Edits to a minibinder against an Acidaminococcus four helix bundle protein

The target is a four helix bundle protein from Acidaminococcus.

Target sequence: MEYSHKKLTVWQRAMELTDYVLDLTEHFPGKEQYRLVDQMCRAVVSIHSNIAEGRGKGSDKDFIRYLLIARGSACELDTQFLISHKRIYINQQQTQKACAMCYEITSMLTALIAKLDKDNNWKTTKL

Starting binder sequence: NDDDELEELIERLGAEVRKAIREFLRAGTKLMEDPGDDDFQDEYDETYERVMEAFDAFQAAVNQ

Backbone model:
Amino acid sequence: MEYSHKKLTVWQRAMELTDYVLDLTEHFPGKEQYRLVDQMCRAVVSIHSNIAEGRGKGSDKDFIRYLLIARGSACELDTQFLISHKRIYINQQQTQKACAMCYEITSMLTALIAKLDKDNNWKTTKL
Amino acid sequence: NDDDELEELIERLGAEVRKAIREFLRAGTKLMEDPGDDDFQDEYDETYERVMEAFDAFQAAVNQ
Repeated sequence: MEYSHKKLTVWQRAMELTDYVLDLTEHFPGKEQYRLVDQMCRAVVSIHSNIAEGRGKGSDKDFIRYLLIARGSACELDTQFLISHKRIYINQQQTQKACAMCYEITSMLTALIAKLDKDNNWKTTKL
Repeated sequence: NDDDELEELIERLGAEVRKAIREFLRAGTKLMEDPGDDDFQDEYDETYERVMEAFDAFQAAVNQ
């Protein structure tokens, strides 16, 4: 269950981030609902779907590919929070919390990718 | 009028996207805790498809 435990931890943080995205973006201007908000919602769904679909694949190489996509989506969402702050849609405290959640998720994914790569001699992430 | 009806449709479809995402997360939680359960796998797949369909419907309304 070590694999499942790590997955549950990053999954839990992604759930919290999704709830926070939905809560924060509810107050964004109407025109952003089909621009910035749509992008943020798609990014957070991508984080979840790639973590879930990557687990238990037949090779660690395939799992790592999914985790890399999830991490990229978390980085994209982090940028979107910074844009939201610049637009004054969210305040400094909200931005700091949101970006800390993104950082925690990217850190967990990075550690998992490194462990999988080290344990199985997979080398594609070095490119 | 027609503009007001379109704006109401876009707002309704946006709410459906948010609802679909919450359902998807709930299904994913069940699956992650019991990954061998075929019913939970089916529910996860179905809710993911509903999220994608909700995104598509929202996008289509916005592009009209």

All structures here are predicted, and each effect reflects a computed score for the interface, not a measurement.

Trial 1. Q59R replaces a glutamine on the binder's second helix that only grazes target Asp38 and Arg42. The edit is predicted to be neutral, and the starting design remains the parent. Arg59 lies against both residues and forms a salt bridge with Asp38, but repulsion from the nearby Arg42 may cancel that gain.

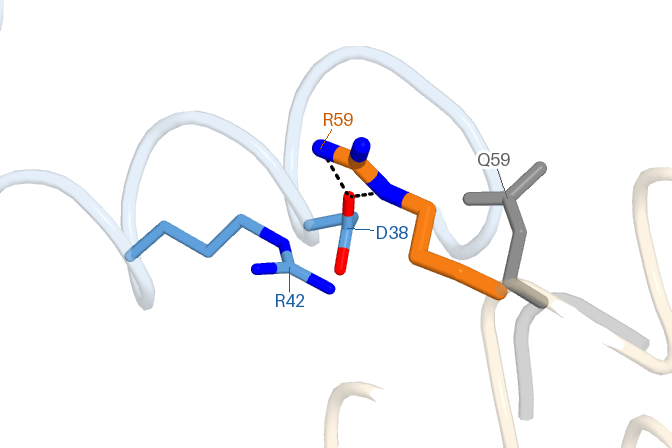
Q59R beside target Asp38 and Arg42, with the old side chain gray, the new one orange and target residues blue. In every panel, a dashed line is a polar contact in that particular model; some don't hold up in repeat predictions, and the text doesn't count them.

Trial 2. R18D, F24I and F58L are made together. Binder Arg18, on the first helix, hydrogen bonds to target Thr25 and the Leu22 backbone and touches Glu26; Phe24 meets target Ser49, and Phe58 meets target Gln33 and Tyr34. The variant comes out far behind in the prediction. It has no reliable placement on the target. Aspartate could repel Glu26, and the smaller hydrophobic residues could leave gaps, but these effects cannot be separated.

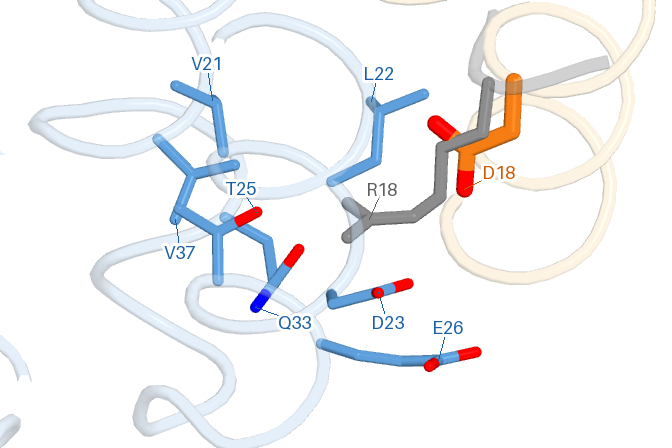
R18D laid onto the parent's pose, near target Leu22, Thr25 and Glu26.

Trial 3. R18T, M32Q and F55W alter the same arginine, a methionine touching target Lys7, Trp11, Ala52 and Arg55, and a second-helix phenylalanine resting on target Cys41, Arg42 and Val45. Predicted affinity falls sharply. No dependable binding arrangement emerges. Threonine's short reach, glutamine's polarity and tryptophan's bulk are all possible causes.

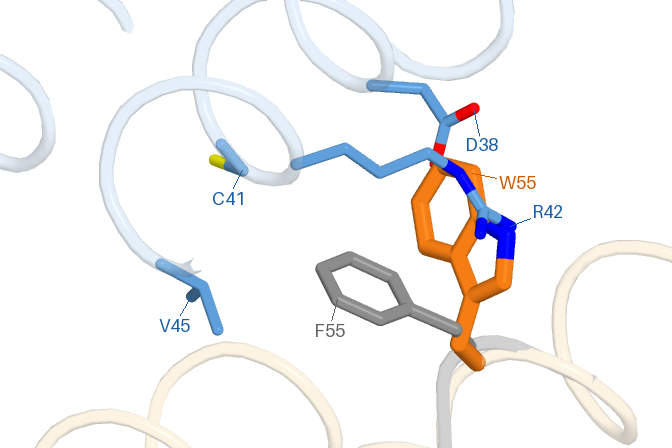
F55W overlaid on the parent's pose, with target Asp38, Cys41, Arg42 and Val45.

Trial 4. E43D shortens an acidic side chain on the second helix that has no consistent contact with the target. The edit is expected to help, and the variant becomes the parent. Asp43 keeps the charge and likewise finds no regular partner, so the contacts do not explain the gain.

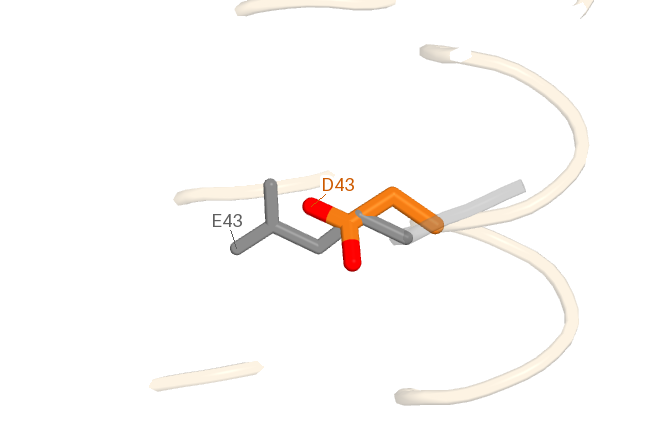
E43D, with no target residue close enough to be drawn.

Trial 5. F55N alone replaces the ring that covers target Cys41, Arg42 and Val45. The change is predicted to be strongly deleterious. The binder can no longer be placed with confidence. A small polar amide probably cannot cover the nonpolar surface offered by cysteine, valine and the arginine's hydrocarbon stem, which suggests that binder Phe55 is an anchor.

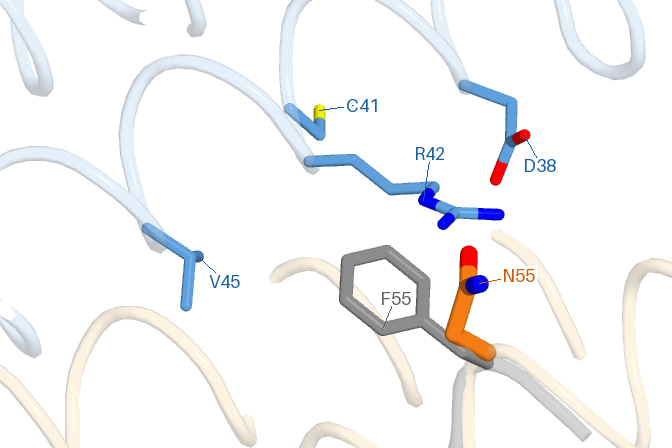
F55N with target Asp38, Cys41, Arg42 and Val45.

Trial 6. R18Y, L25T and F55V span both helices. In the parent, Arg18 hydrogen bonds to target Thr25, Gln33 and the Leu22 backbone, Leu25 sits against target Met15, Thr18 and His48, and Phe55 covers the patch around target Val45. The variant is far inferior by the score. Its position on the target is unresolved. Losing Phe55 may be enough, as trial 5 suggests, although the lost charge at binder position 18 and the smaller, more polar residue at 25 could contribute.

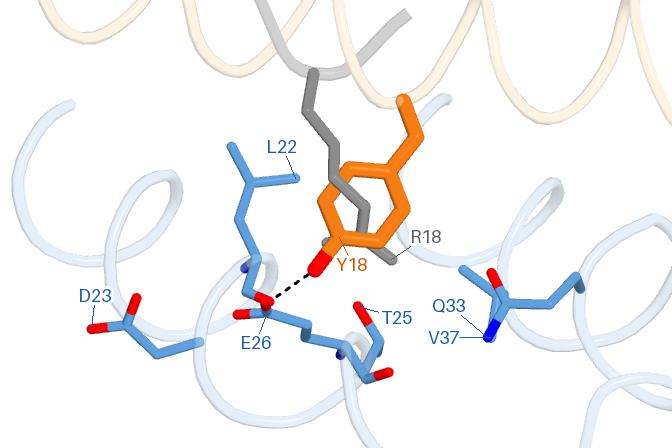
R18Y near target Leu22, Thr25, Glu26 and Gln33.

Trial 7. I21V, R22Q and Y48N each shorten a binder side chain. Ile21 contacts target Leu22, Cys41 and Val45; Arg22 touches target Leu22 and forms a salt bridge with Asp23; Tyr48 lies on target Val45 and Ser49. The combination is expected to hurt greatly. The modelled complex is too uncertain to give new contacts. Reduced nonpolar packing and loss of the charge pair are plausible reasons, with no single edit isolated.

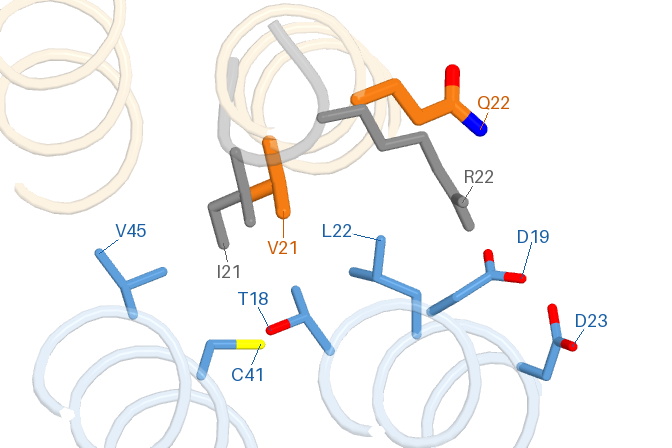
I21V and R22Q near target Leu22, Asp23, Cys41 and Val45.

Trial 8. G28A, M32D and F40L change a glycine that brushes target Trp11, the methionine now against target Leu8, Trp11 and Arg55, and a phenylalanine without a regular target partner. Predicted affinity falls steeply. The binder shifts, with Ala28 and Asp32 meeting target Met15 and Asp32 hydrogen bonding to target Gln12. Binder Arg18 loses target Gln33, and binder Leu25 loses target His48. A short carboxylate probably substitutes poorly for methionine against tryptophan, though the other edits may also drive the shift.

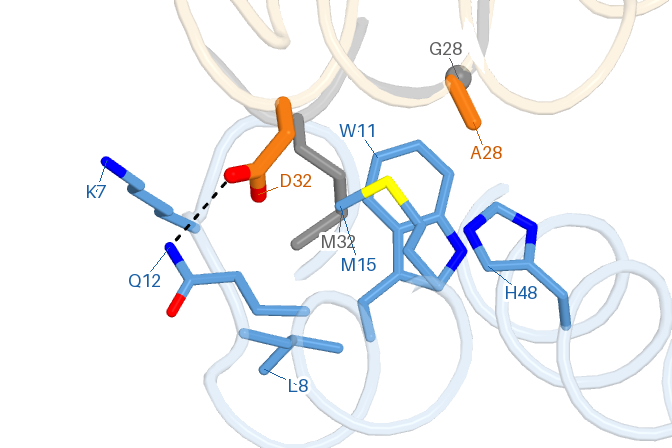
M32D and G28A near target Trp11, Gln12 and Met15, with the parent laid onto the new pose.

Trial 9. M52I, F58E and V62I all fall on the second helix. Met52 has marginal contact with target Val45, Phe58 rests on target Gln33 and Tyr34, and Val62 also meets Tyr34. In the prediction, the variant comes out far behind the parent. Ile62 retains its contact, Ile52 has none that persists, and Glu58 lies near target Asp38. Binder Ile10 gains contact with Tyr34, while Arg18 and Leu25 lose target Glu26 and His48, respectively. Trading aromatic packing for repulsion between two acids is a likely contributor.

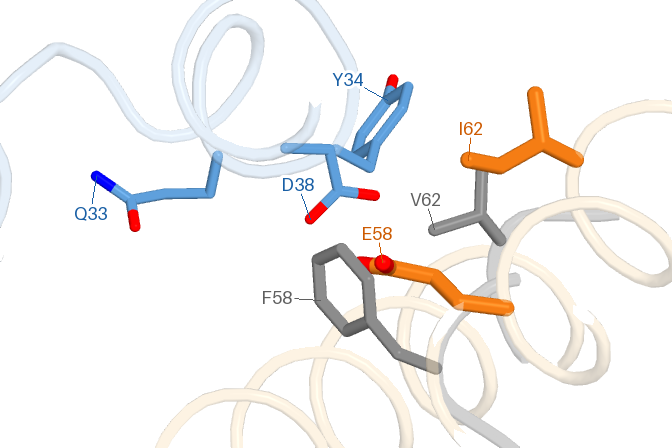
F58E and V62I with target Gln33, Tyr34 and Asp38.

Trial 10. R22V removes the first-helix arginine that lies along target Leu22 and pairs with Asp23. The result is inferior by the score. Val22 scarcely reaches Leu22 and cannot form a salt bridge, and binder Arg18 loses its hydrogen bond to target Gln33. Arginine's length, its charge or both appear useful here.

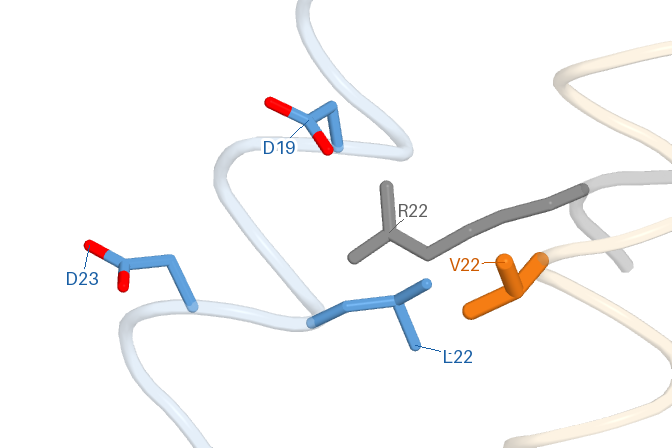
R22V with target Asp19, Leu22 and Asp23.

Trial 11. E7Q, E53D and Q59R are combined. Binder Glu7, on the first helix, and Glu53, on the second, have no persistent target contacts, while Gln59 lightly touches target Asp38. The variant comes out ahead in the prediction, and all three edits are carried forward. Arg59 again forms a salt bridge with Asp38 and lies against the like-charged target Arg42; Gln7 and Asp53 find no regular partners. Because Q59R alone is neutral in trial 1, the gain may depend on the other edits or on the E43D background. The contacts do not settle which.

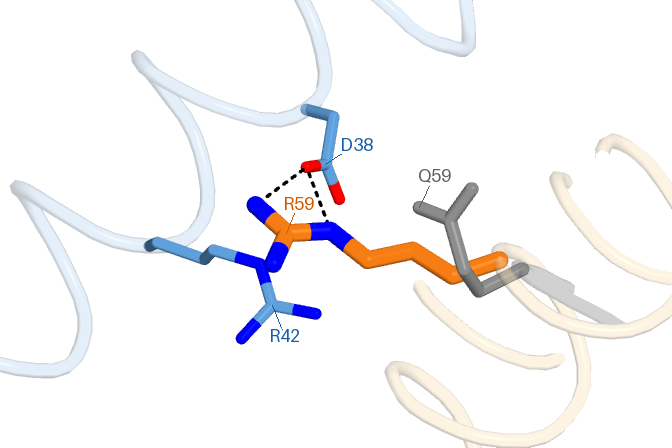
Q59R with target Asp38 and Arg42.

Trial 12. D37N removes a negative charge from the binder's loop, at a position with no lasting target contact. The edit is predicted to be deleterious. Asn37 makes no lasting contact either, leaving the loss unexplained at the interface. An effect on loop shape or overall charge is possible.

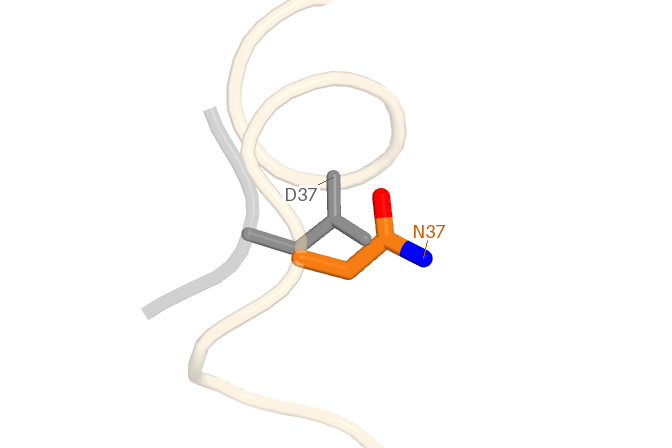
D37N, with no target residue near enough to show.

Trial 13. I10Y places an aromatic ring on the first helix, where isoleucine just reaches target Tyr34. Predicted affinity falls by a large margin. Tyr10 does rest against Tyr34, but binder Pro35 loses target Arg55 and binder Tyr48 loses target Val45. The larger side chain may tilt the binder, gaining local contact at the expense of distant packing.

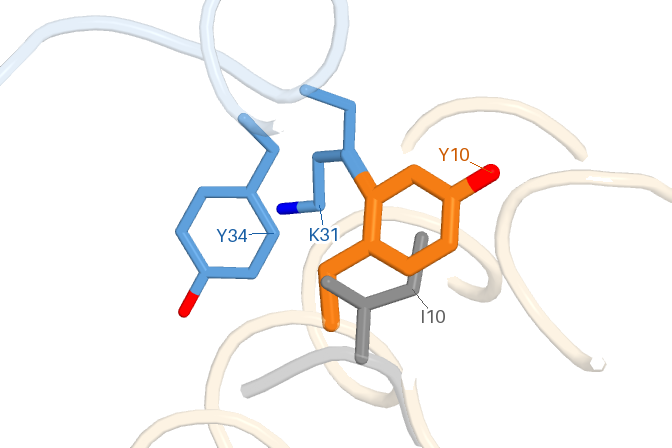
I10Y with target Lys31 and Tyr34.

Trial 14. L25D, T29A and F55Y replace the leucine against target Thr18 and His48, a threonine hydrogen bonded to target Trp11, and the phenylalanine on target Cys41, Arg42 and Val45. Together they are expected to hurt severely. No trustworthy docking position is found. Burying aspartate is generally costly, alanine lacks threonine's hydroxyl, and tyrosine adds a hydroxyl at a largely nonpolar contact. Any of these could contribute.

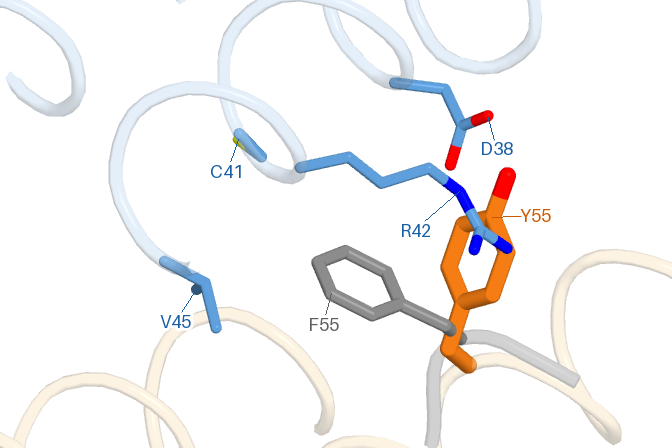
F55Y laid onto the parent's pose, with target Asp38, Cys41, Arg42 and Val45.

Trial 15. G14L adds a side chain at a first-helix glycine that has no consistent target contact. Predicted affinity rises, and this variant becomes the parent. Leu14 reaches target Val37. Binder Glu11 now touches and hydrogen bonds to target Tyr34, and binder Asp56 forms a salt bridge with target Arg42. In exchange, binder Arg18 loses its hydrogen bonds to target Gln33 and the Leu22 backbone, and binder Phe58 leaves Gln33. Leucine probably fills a nonpolar gap, and it may also steady the helix, since it favors helical structure more than glycine does.

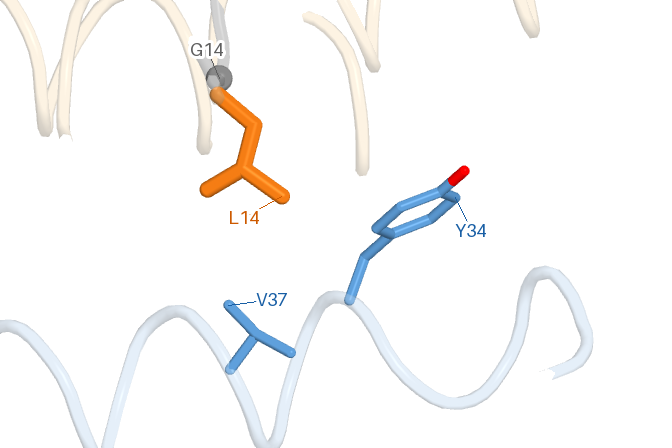
G14L with target Tyr34 and Val37.

Trial 16. L25K introduces a positive charge where leucine sits against target Thr18 and His48. By the score, the variant is far inferior, and the parent is retained. Lys25 instead contacts target Met15 and forms a salt bridge with Asp19. Binder Thr29 loses its hydrogen bond to target Trp11, and Met32 and Glu11 lose packing against target Ala52 and Tyr34, respectively. The new charge pair apparently cannot compensate for the disturbed fit.

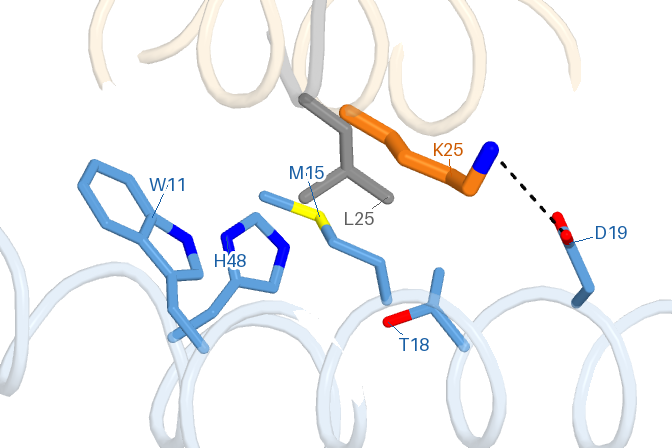
L25K with target Trp11, Met15, Thr18, Asp19 and His48.

The best design is the variant from trial 15, which carries E7Q, G14L, E43D, E53D and Q59R. It comes out far ahead of the starting design in the prediction, and its interface is modelled with confidence.

Final binder sequence: NDDDELQELIERLLAEVRKAIREFLRAGTKLMEDPGDDDFQDDYDETYERVMDAFDAFRAAVNQ

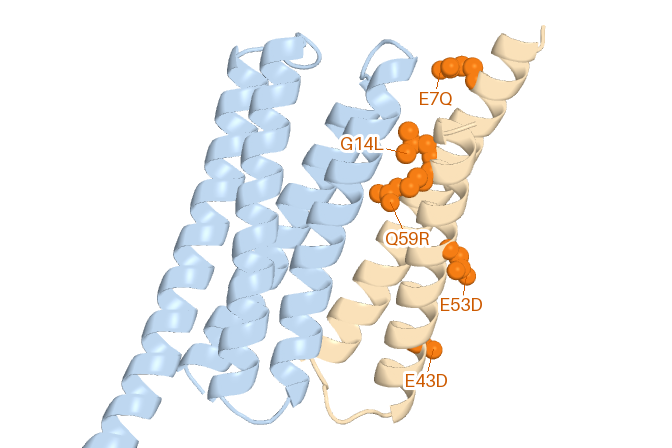
The final complex, with the target pale blue, the binder pale orange and side chains that differ from the start as orange spheres.

The predictions favor a binder that lays nonpolar side chains from both helices along this target. The clearest requirements are Phe55 against target Cys41, Arg42 and Val45, and Leu25 against target Thr18 and His48. A single polar or charged replacement at either causes a large predicted loss. Leucine at binder position 14 usefully extends this surface to target Val37. Binder Ile21, Phe24 and Tyr48 gather around target Val45, Thr29 and Met32 engage target Trp11, and Phe58 meets target Tyr34. These also appear worth keeping, although they are changed only in combinations.

Around this core, the predictions favor long side chains with polar tips. Binder Arg22 is preferred to valine beside target Leu22, even though its salt bridge to Asp23 is absent from the final model. Binder Arg18 reaches target Thr25 and Glu26, while binder Asp56 and Arg59 pair with target Arg42 and Asp38, respectively. None of these three has an individually established benefit.

The predictions disfavor shrinking the core residues or giving them a charge, tyrosine at binder position 10, asparagine in place of binder Asp37, and probably an acid facing target Asp38. Aspartate is favored at binder position 43 for reasons the contacts do not reveal. A new salt bridge or aromatic contact is not by itself expected to improve binding, particularly when packing elsewhere is lost.